Edits to a minibinder designed against a bacterial ferredoxin

The target was a ferredoxin from Pseudomonadota: MARHRVAALAELPENGNKAFDAGGASVLLCRSAAGIFAVENRCSHQLAGLEGGKVKGPHIFCPLHGVRFDLRTGAPNGTLTKKPIAVYPVSVEGDEVIVDLPD

The starting binder was a 64-residue miniprotein: GMTKEEYIRNVKQFNDIQDALWDIIYPELAKSMSPEEAYDAYDELMEPVEEAFHKMMDKLWEEN

All structures and changes in binding described here were predicted by computer, not measured in the lab.

The first variant was Y42E+H54T, both in the binder's second helix. Tyr42 had rested against the target's His59 and Arg68, while His54 lay on target Gly78 and Leu80 and hydrogen-bonded to the backbone of Thr79. Taken together, the edits were predicted to disfavor binding. The variant could not be placed reliably on the target, perhaps because two rings had given way to smaller side chains. The start remained the working design.

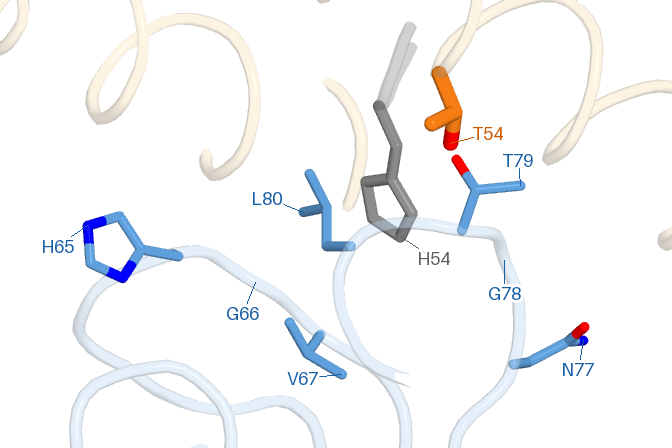
H54T near target Gly78, Thr79 and Leu80, with the old side chain in gray, the new one in orange and target residues in blue. Here and below, any dashes link polar atoms that lie close in one sampled model; a bond that most other predictions lack is treated as absent in the text.

D23Q+Y39I+H54F changed His54 again, along with Asp23 in the first helix, which paired with target Lys56, and Tyr39 in the second, which lay against target Ala34, Pro58 and Arg72. With these edits, the binder was expected to grip more loosely than the working design. No trustworthy complex emerged. Glutamine lacks the charge, isoleucine the ring and phenylalanine the hydrogen-bonding nitrogens, so any of them could have been responsible.

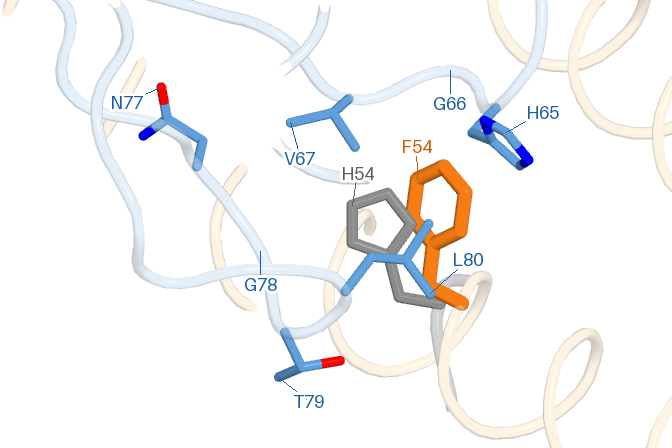
H54F, overlaid on the earlier design's pose, near target Gly78, Thr79 and Leu80.

Y39P+E51A replaced the same tyrosine and removed the Glu51 side chain that touched target Thr79. These edits within the binding region disfavored binding in the prediction. The binder's position became uncertain. Proline inside a helix cannot donate a backbone hydrogen bond, making it a natural suspect, though it was not tested alone.

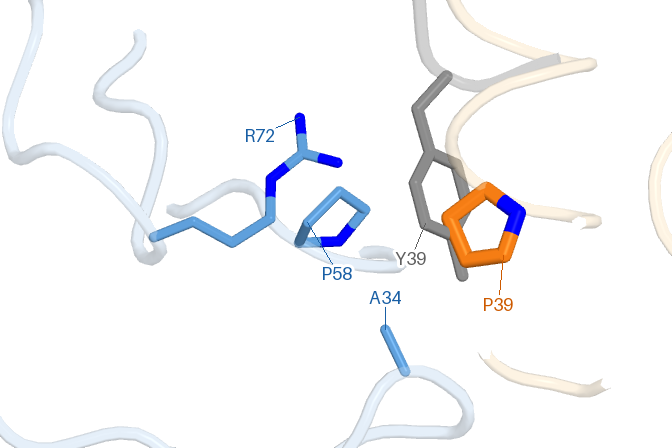
Y39P beside target Ala34, Pro58 and Arg72.

D43Y+E50W replaced two acids that formed salt bridges with target Arg68. Asp43 also hydrogen-bonded to target His59 and sat near the like charge of target Asp70. As a pair, the edits appeared in the model to weaken binding. There was no dependable structure to inspect, but bulky neutral rings probably served the arginine poorly.

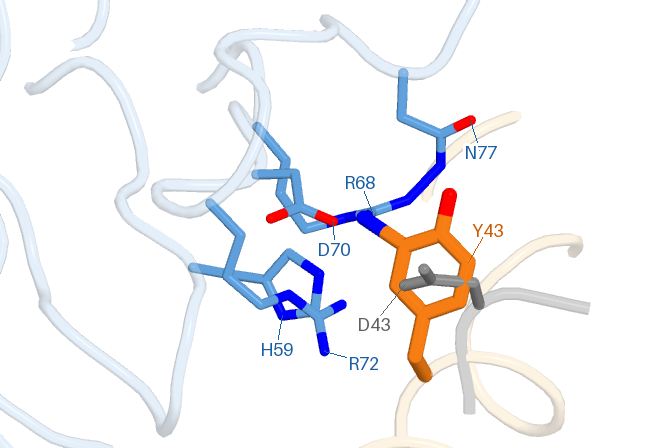
D43Y among target His59, Arg68 and Asp70.

Y7R changed a tyrosine early in the first helix that leaned on target His65. Once it was made, the binder was predicted to hold the target more tightly, and this became the working design. Arg7 only grazed target Leu64 and His65, and the binder's Glu51 lost touch with target Thr79. These contacts did not explain the gain.

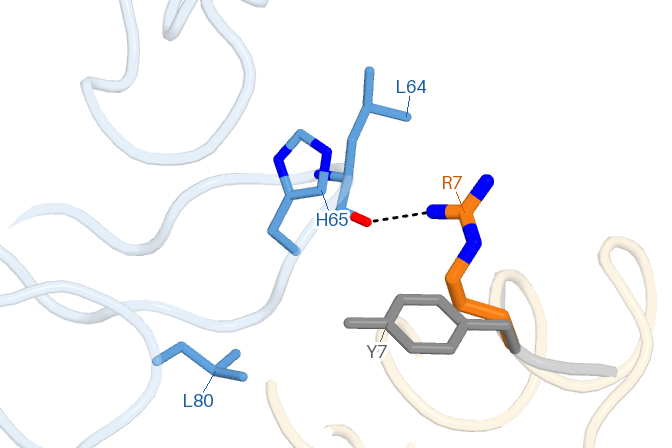
Y7R beside target Leu64 and His65.

Y39M came next, at the tyrosine now resting on target Pro58 and Arg72. This edit strongly disfavored computed binding and was dropped. The complex no longer had a well-defined arrangement. A flat aromatic ring can stack against proline and arginine, and flexible methionine presumably could not supply that surface.

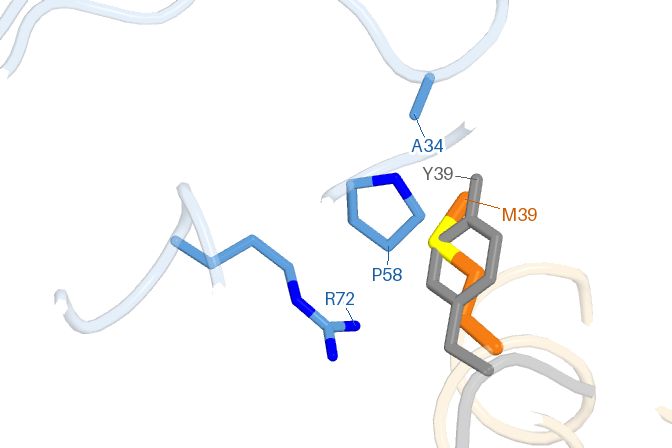
Y39M beside target Ala34, Pro58 and Arg72.

V11T+H54Y altered both helices. Val11 had nestled against target Leu64 and His65, and His54 had hydrogen-bonded to the backbone of target Gly66 and Thr79 while touching Gly78 and Leu80. Together, the edits were predicted to be very unfavorable for binding. No clear docking was found. Threonine may have been too polar for its patch, or tyrosine unable to reproduce histidine's bonds.

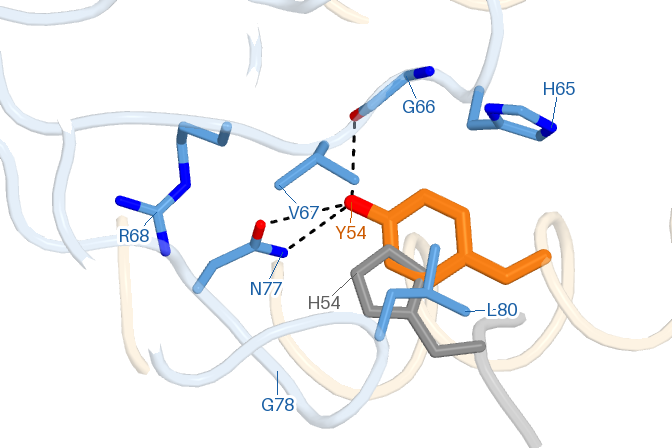
H54Y near target Gly66, Gly78 and Leu80.

E36Y+E50P replaced the glutamates paired with target Arg72 and Arg68, respectively. With both edits in place, the expected grip was far looser. The model could not settle on a binding mode, plausibly because the edits removed complementary charges and put proline into the second helix.

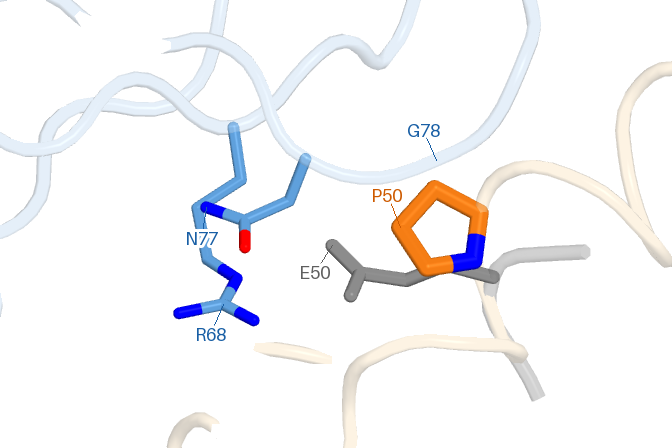
E50P, overlaid on the earlier design's pose, near target Arg68, Asn77 and Gly78.

E50D shortened the glutamate facing target Arg68 by one carbon. This edit at the interface favored predicted binding and was carried forward. Asp50 kept the salt bridge. Binder Val11 gained contact with target Pro63 and binder His54 with target Val67, while binder Tyr42 left Arg68. The shorter acid may have let the helices settle more snugly without giving up the charge.

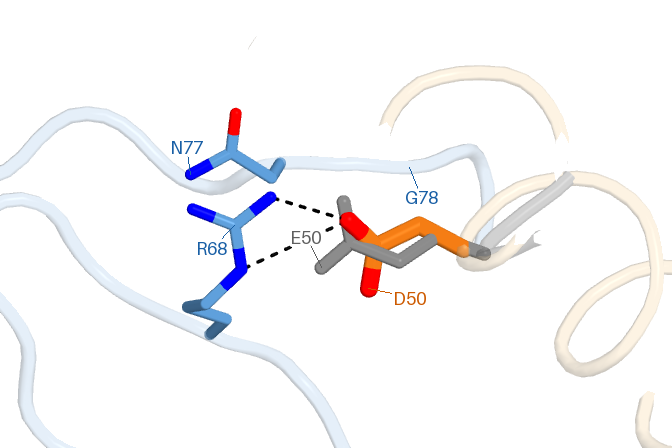
E50D near target Arg68, Asn77 and Gly78.

In Q18M+D43S+W61E, the residues replaced were Gln18, which lay on target Phe61; Asp43, still bonded to target His59 and Arg68; and Trp61, which touched target His45, Gln46 and His65 from the end of the second helix. Taken as a set, the edits were predicted to disfavor binding heavily. Without a credible complex, the loss could not be traced to any one of them.

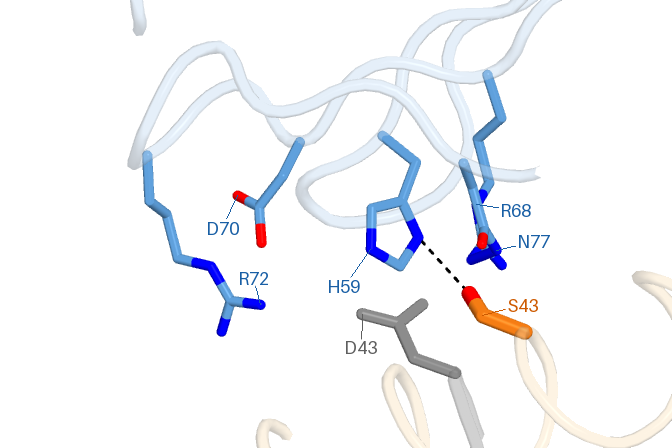
D43S among target His59, Arg68 and Asp70.

Q18M+W22I+E36N repeated the edit facing target Phe61. It also replaced Trp22, which spread across target Lys56, Gly57, Pro58 and His59, and Glu36, the partner of target Arg72. Once these were made, the modelled hold was much weaker. The placement was again unreliable. Isoleucine could hardly cover a tryptophan's area and asparagine carries no charge, so methionine need not have been the cause.

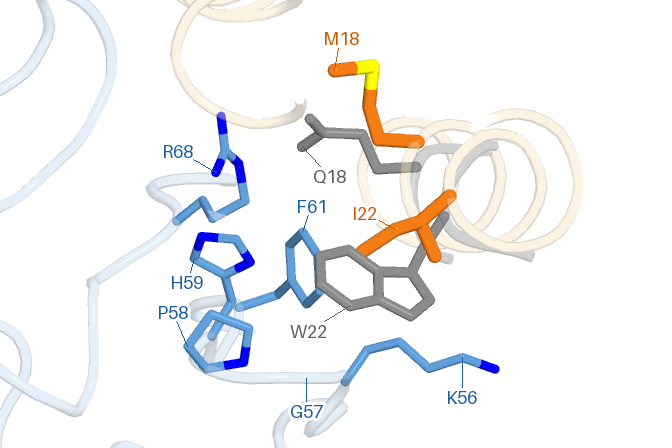
W22I and Q18M, overlaid on the earlier design's pose, near target Lys56, Pro58, His59 and Phe61.

N15T+D43S combined the serine at position 43 with a change to Asn15, which had touched target Phe61 and hydrogen-bonded to the backbone of Cys62. These edits favored binding in the prediction and entered the working design. Thr15 lay against target Lys54 and Phe61, and Ser43 hydrogen-bonded to target His59 and Arg68. Binder Glu47 gained a bond to the backbone of target Gly78, although binder Val11 and Trp22 each lost some contact. Serine may have helped by keeping a polar partner for His59 without a charge beside target Asp70, though binder Asp40 now approached that acid. The credit could not be divided, but serine was evidently tolerable in this company.

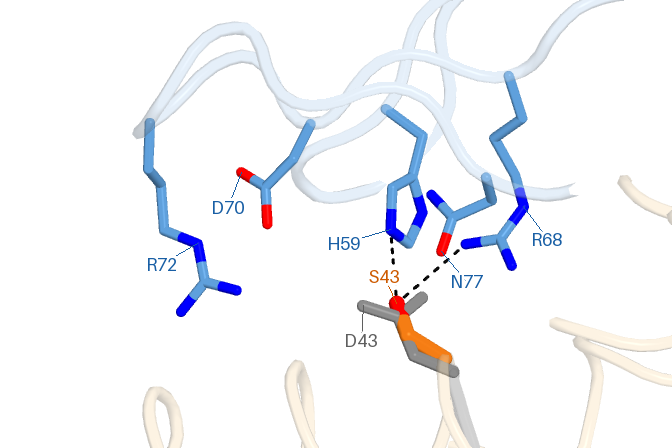
D43S among target His59, Arg68, Asp70 and Asn77.

N10R+M46L+W61E changed three lightly engaged residues. Asn10 had no persistent target contact, Met46 brushed target Arg68, and Trp61 by now only skimmed target His65. Together, the edits were predicted to favor binding, and all were kept. Leu46 packed against Arg68, while Arg10 stayed clear of the target and Glu61 remained marginal. Binder Gln18 gained a hydrogen bond to Arg68 as Ser43 lost its own, and binder Lys4 and Ile8 met target Leu64. Better seating of the arginine was a plausible reason, though no edit was isolated.

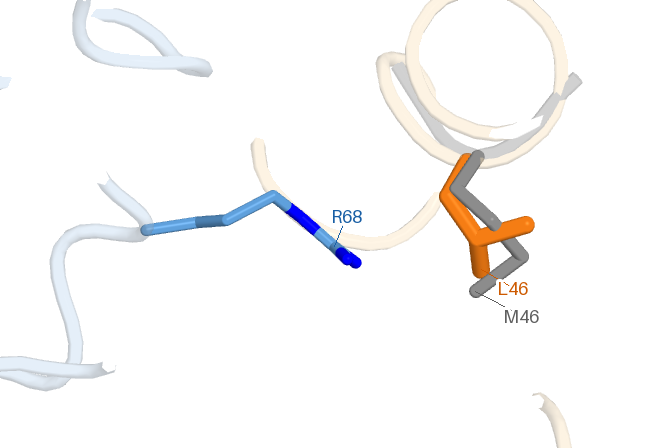
M46L beside target Arg68.

F53L changed a second-helix phenylalanine that made only glancing contact with target His65. With this edit, the binder was expected to grip less tightly. Leu53 had no steady target contact. Binder Gln18 and Leu46 lost their contacts with target Arg68, and Ser43 exchanged its backbone bond to target Asn77 for a bond to Arg68. The ring may therefore have supported the binder's own packing.

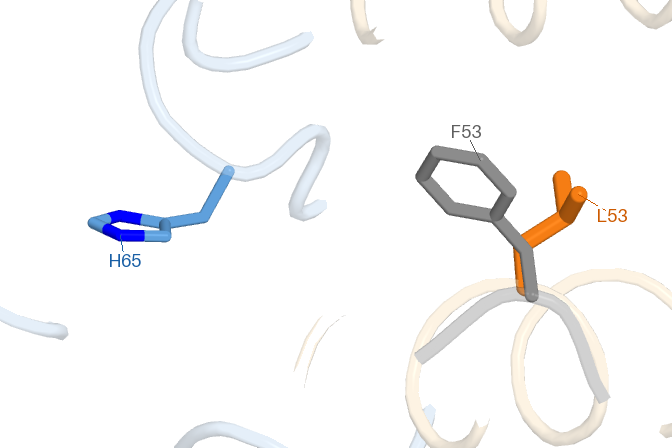
F53L near target His65.

E36R reversed the charge of the glutamate paired with target Arg72. This edit in the binding region was strongly unfavorable to predicted binding. Arg36 sat close to Arg72, so attraction had presumably become repulsion. That also fitted the losses in the variants carrying tyrosine or asparagine here.

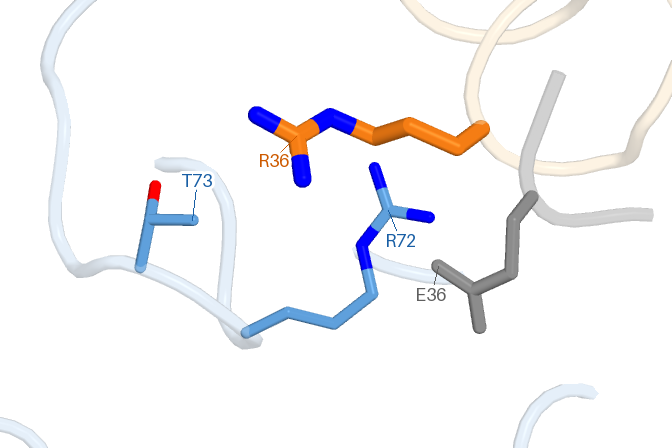
E36R near target Arg72 and Thr73.

D50E+E61W restored two starting residues. Asp50 had been bonding to target Arg68 and Asn77, and Glu61 had just brushed target His65. Taken together, the reversions appeared in the model to disfavor binding sharply. Glu50 kept both bonds and Trp61 made no lasting contact. However, binder Gln18 lost its bond to target Arg68, Asp19 its salt bridge to target Lys54, and Tyr42 its contact with target His59. The longer acid may have shifted the fit, consistent with the earlier gain from E50D, but the tryptophan could also have contributed.

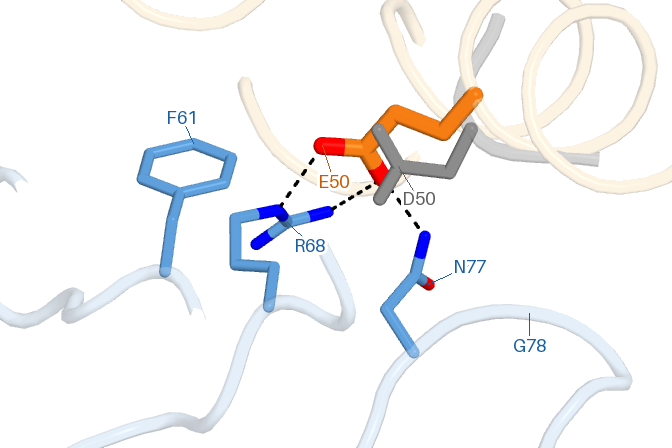
D50E near target Arg68, Asn77 and Gly78.

D23Y+S43E replaced the aspartate paired with target Lys56 and the serine bonded to target His59 and, through its backbone, Asn77. Once these edits were made, the predicted hold loosened. Tyr23 still touched and hydrogen-bonded to Lys56, but without a charge. Glu43 kept the serine's bonds and gained a salt bridge with target Arg72, yet pressed against target Asp70. That likely repulsion, together with the loss of charge pairing at binder positions 23 and 19, may have outweighed the new contacts.

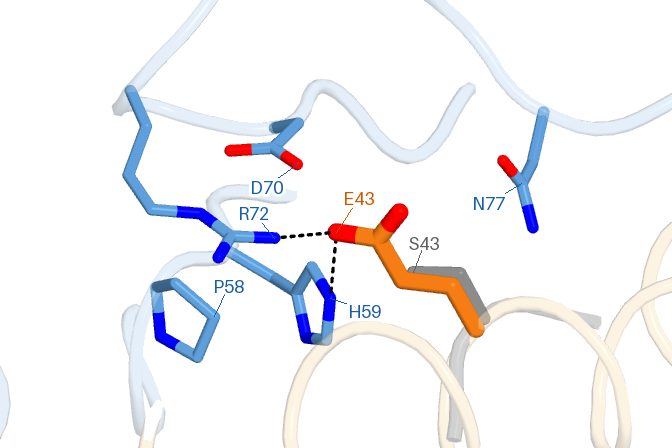
S43E among target His59, Asp70 and Arg72.

Y39L returned to the tyrosine lying on target Ala34, Pro58 and Arg72. This interface edit disfavored computed binding. Leu39 kept Pro58 and Arg72 but did not reach Ala34, and at the far end binder Lys4 and Ile8 came off target Leu64. As with methionine, a greasy side chain seemed an inadequate substitute for the ring.

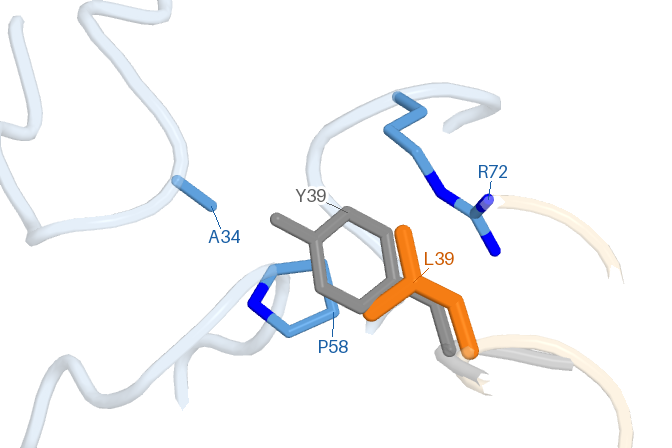
Y39L beside target Ala34, Pro58 and Arg72.

R7Y+D19I+S43A replaced Arg7, now resting on target Leu64 and His65; Asp19, which formed salt bridges with target Lys54 and Lys56; and Ser43, the partner of target His59. As a group, the edits were predicted to disfavor binding greatly. Tyr7 had no stable target contact, Ile19 touched target Lys54 and Phe61, and Ala43 scarcely reached target Arg68. Binder Lys4 and Ile8 again left Leu64. New packing apparently could not replace the lost charge pairs and hydrogen bonds, though the edits' shares were unknown.

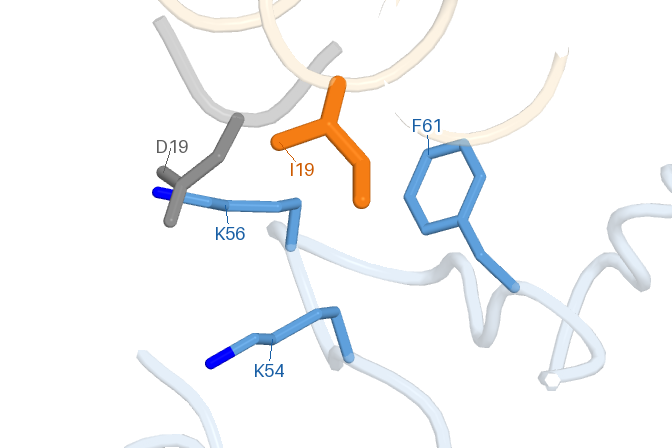
D19I near target Lys54, Lys56 and Phe61.

The best design overall carried Y7R+N10R+N15T+D43S+M46L+E50D+W61E. It was predicted to bind far better than the start, with a confidently modelled interface: GMTKEERIRRVKQFTDIQDALWDIIYPELAKSMSPEEAYDAYSELLEPVDEAFHKMMDKLEEEN

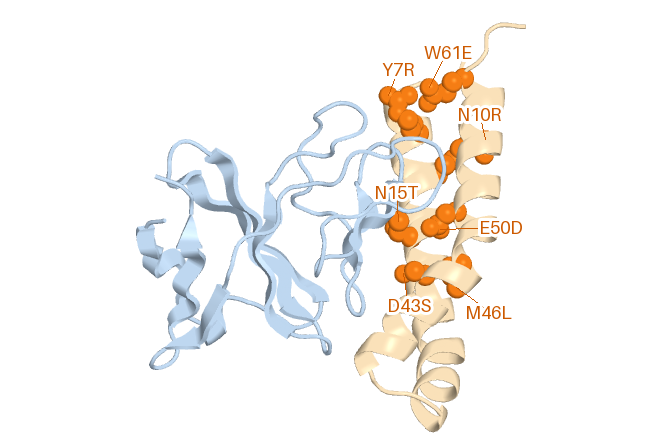
The final complex, with the target in pale blue, the binder in pale orange and side chains that differ from the start as orange spheres.

For this target, the predictions favored a binder that met its exposed positive charges with acids: Asp16, Asp19 and Asp23 toward target Lys54 and Lys56, Glu36 and Asp40 toward target Arg72, and Asp50 toward target Arg68. Single edits supported keeping the acid at position 36 and choosing aspartate over glutamate at 50. In the best design, binder Leu46 and Gln18 also flanked Arg68, and a small, neutral hydrogen-bonding serine at 43 served target His59.

The predictions also favored rings on the target loop around Pro58, clearly for binder Tyr39 and more tentatively for Trp22 and the nearby Tyr42. Arginine was preferred to tyrosine at binder position 7, where it joined Lys4, Ile8 and Val11 around target Leu64 and His65. Binder Thr15 covered target Phe61, His54 bonded to the target backbone, and Phe53 was worth keeping despite its minimal contact. The changes to avoid, by these predictions, were a positive charge facing target Arg72 and aliphatic replacements for binder Tyr39. Combined edits also argued, less directly, against prolines in the second helix, neutralizing the acids that met the target's lysines and arginines, and a long acid crowding target Asp70.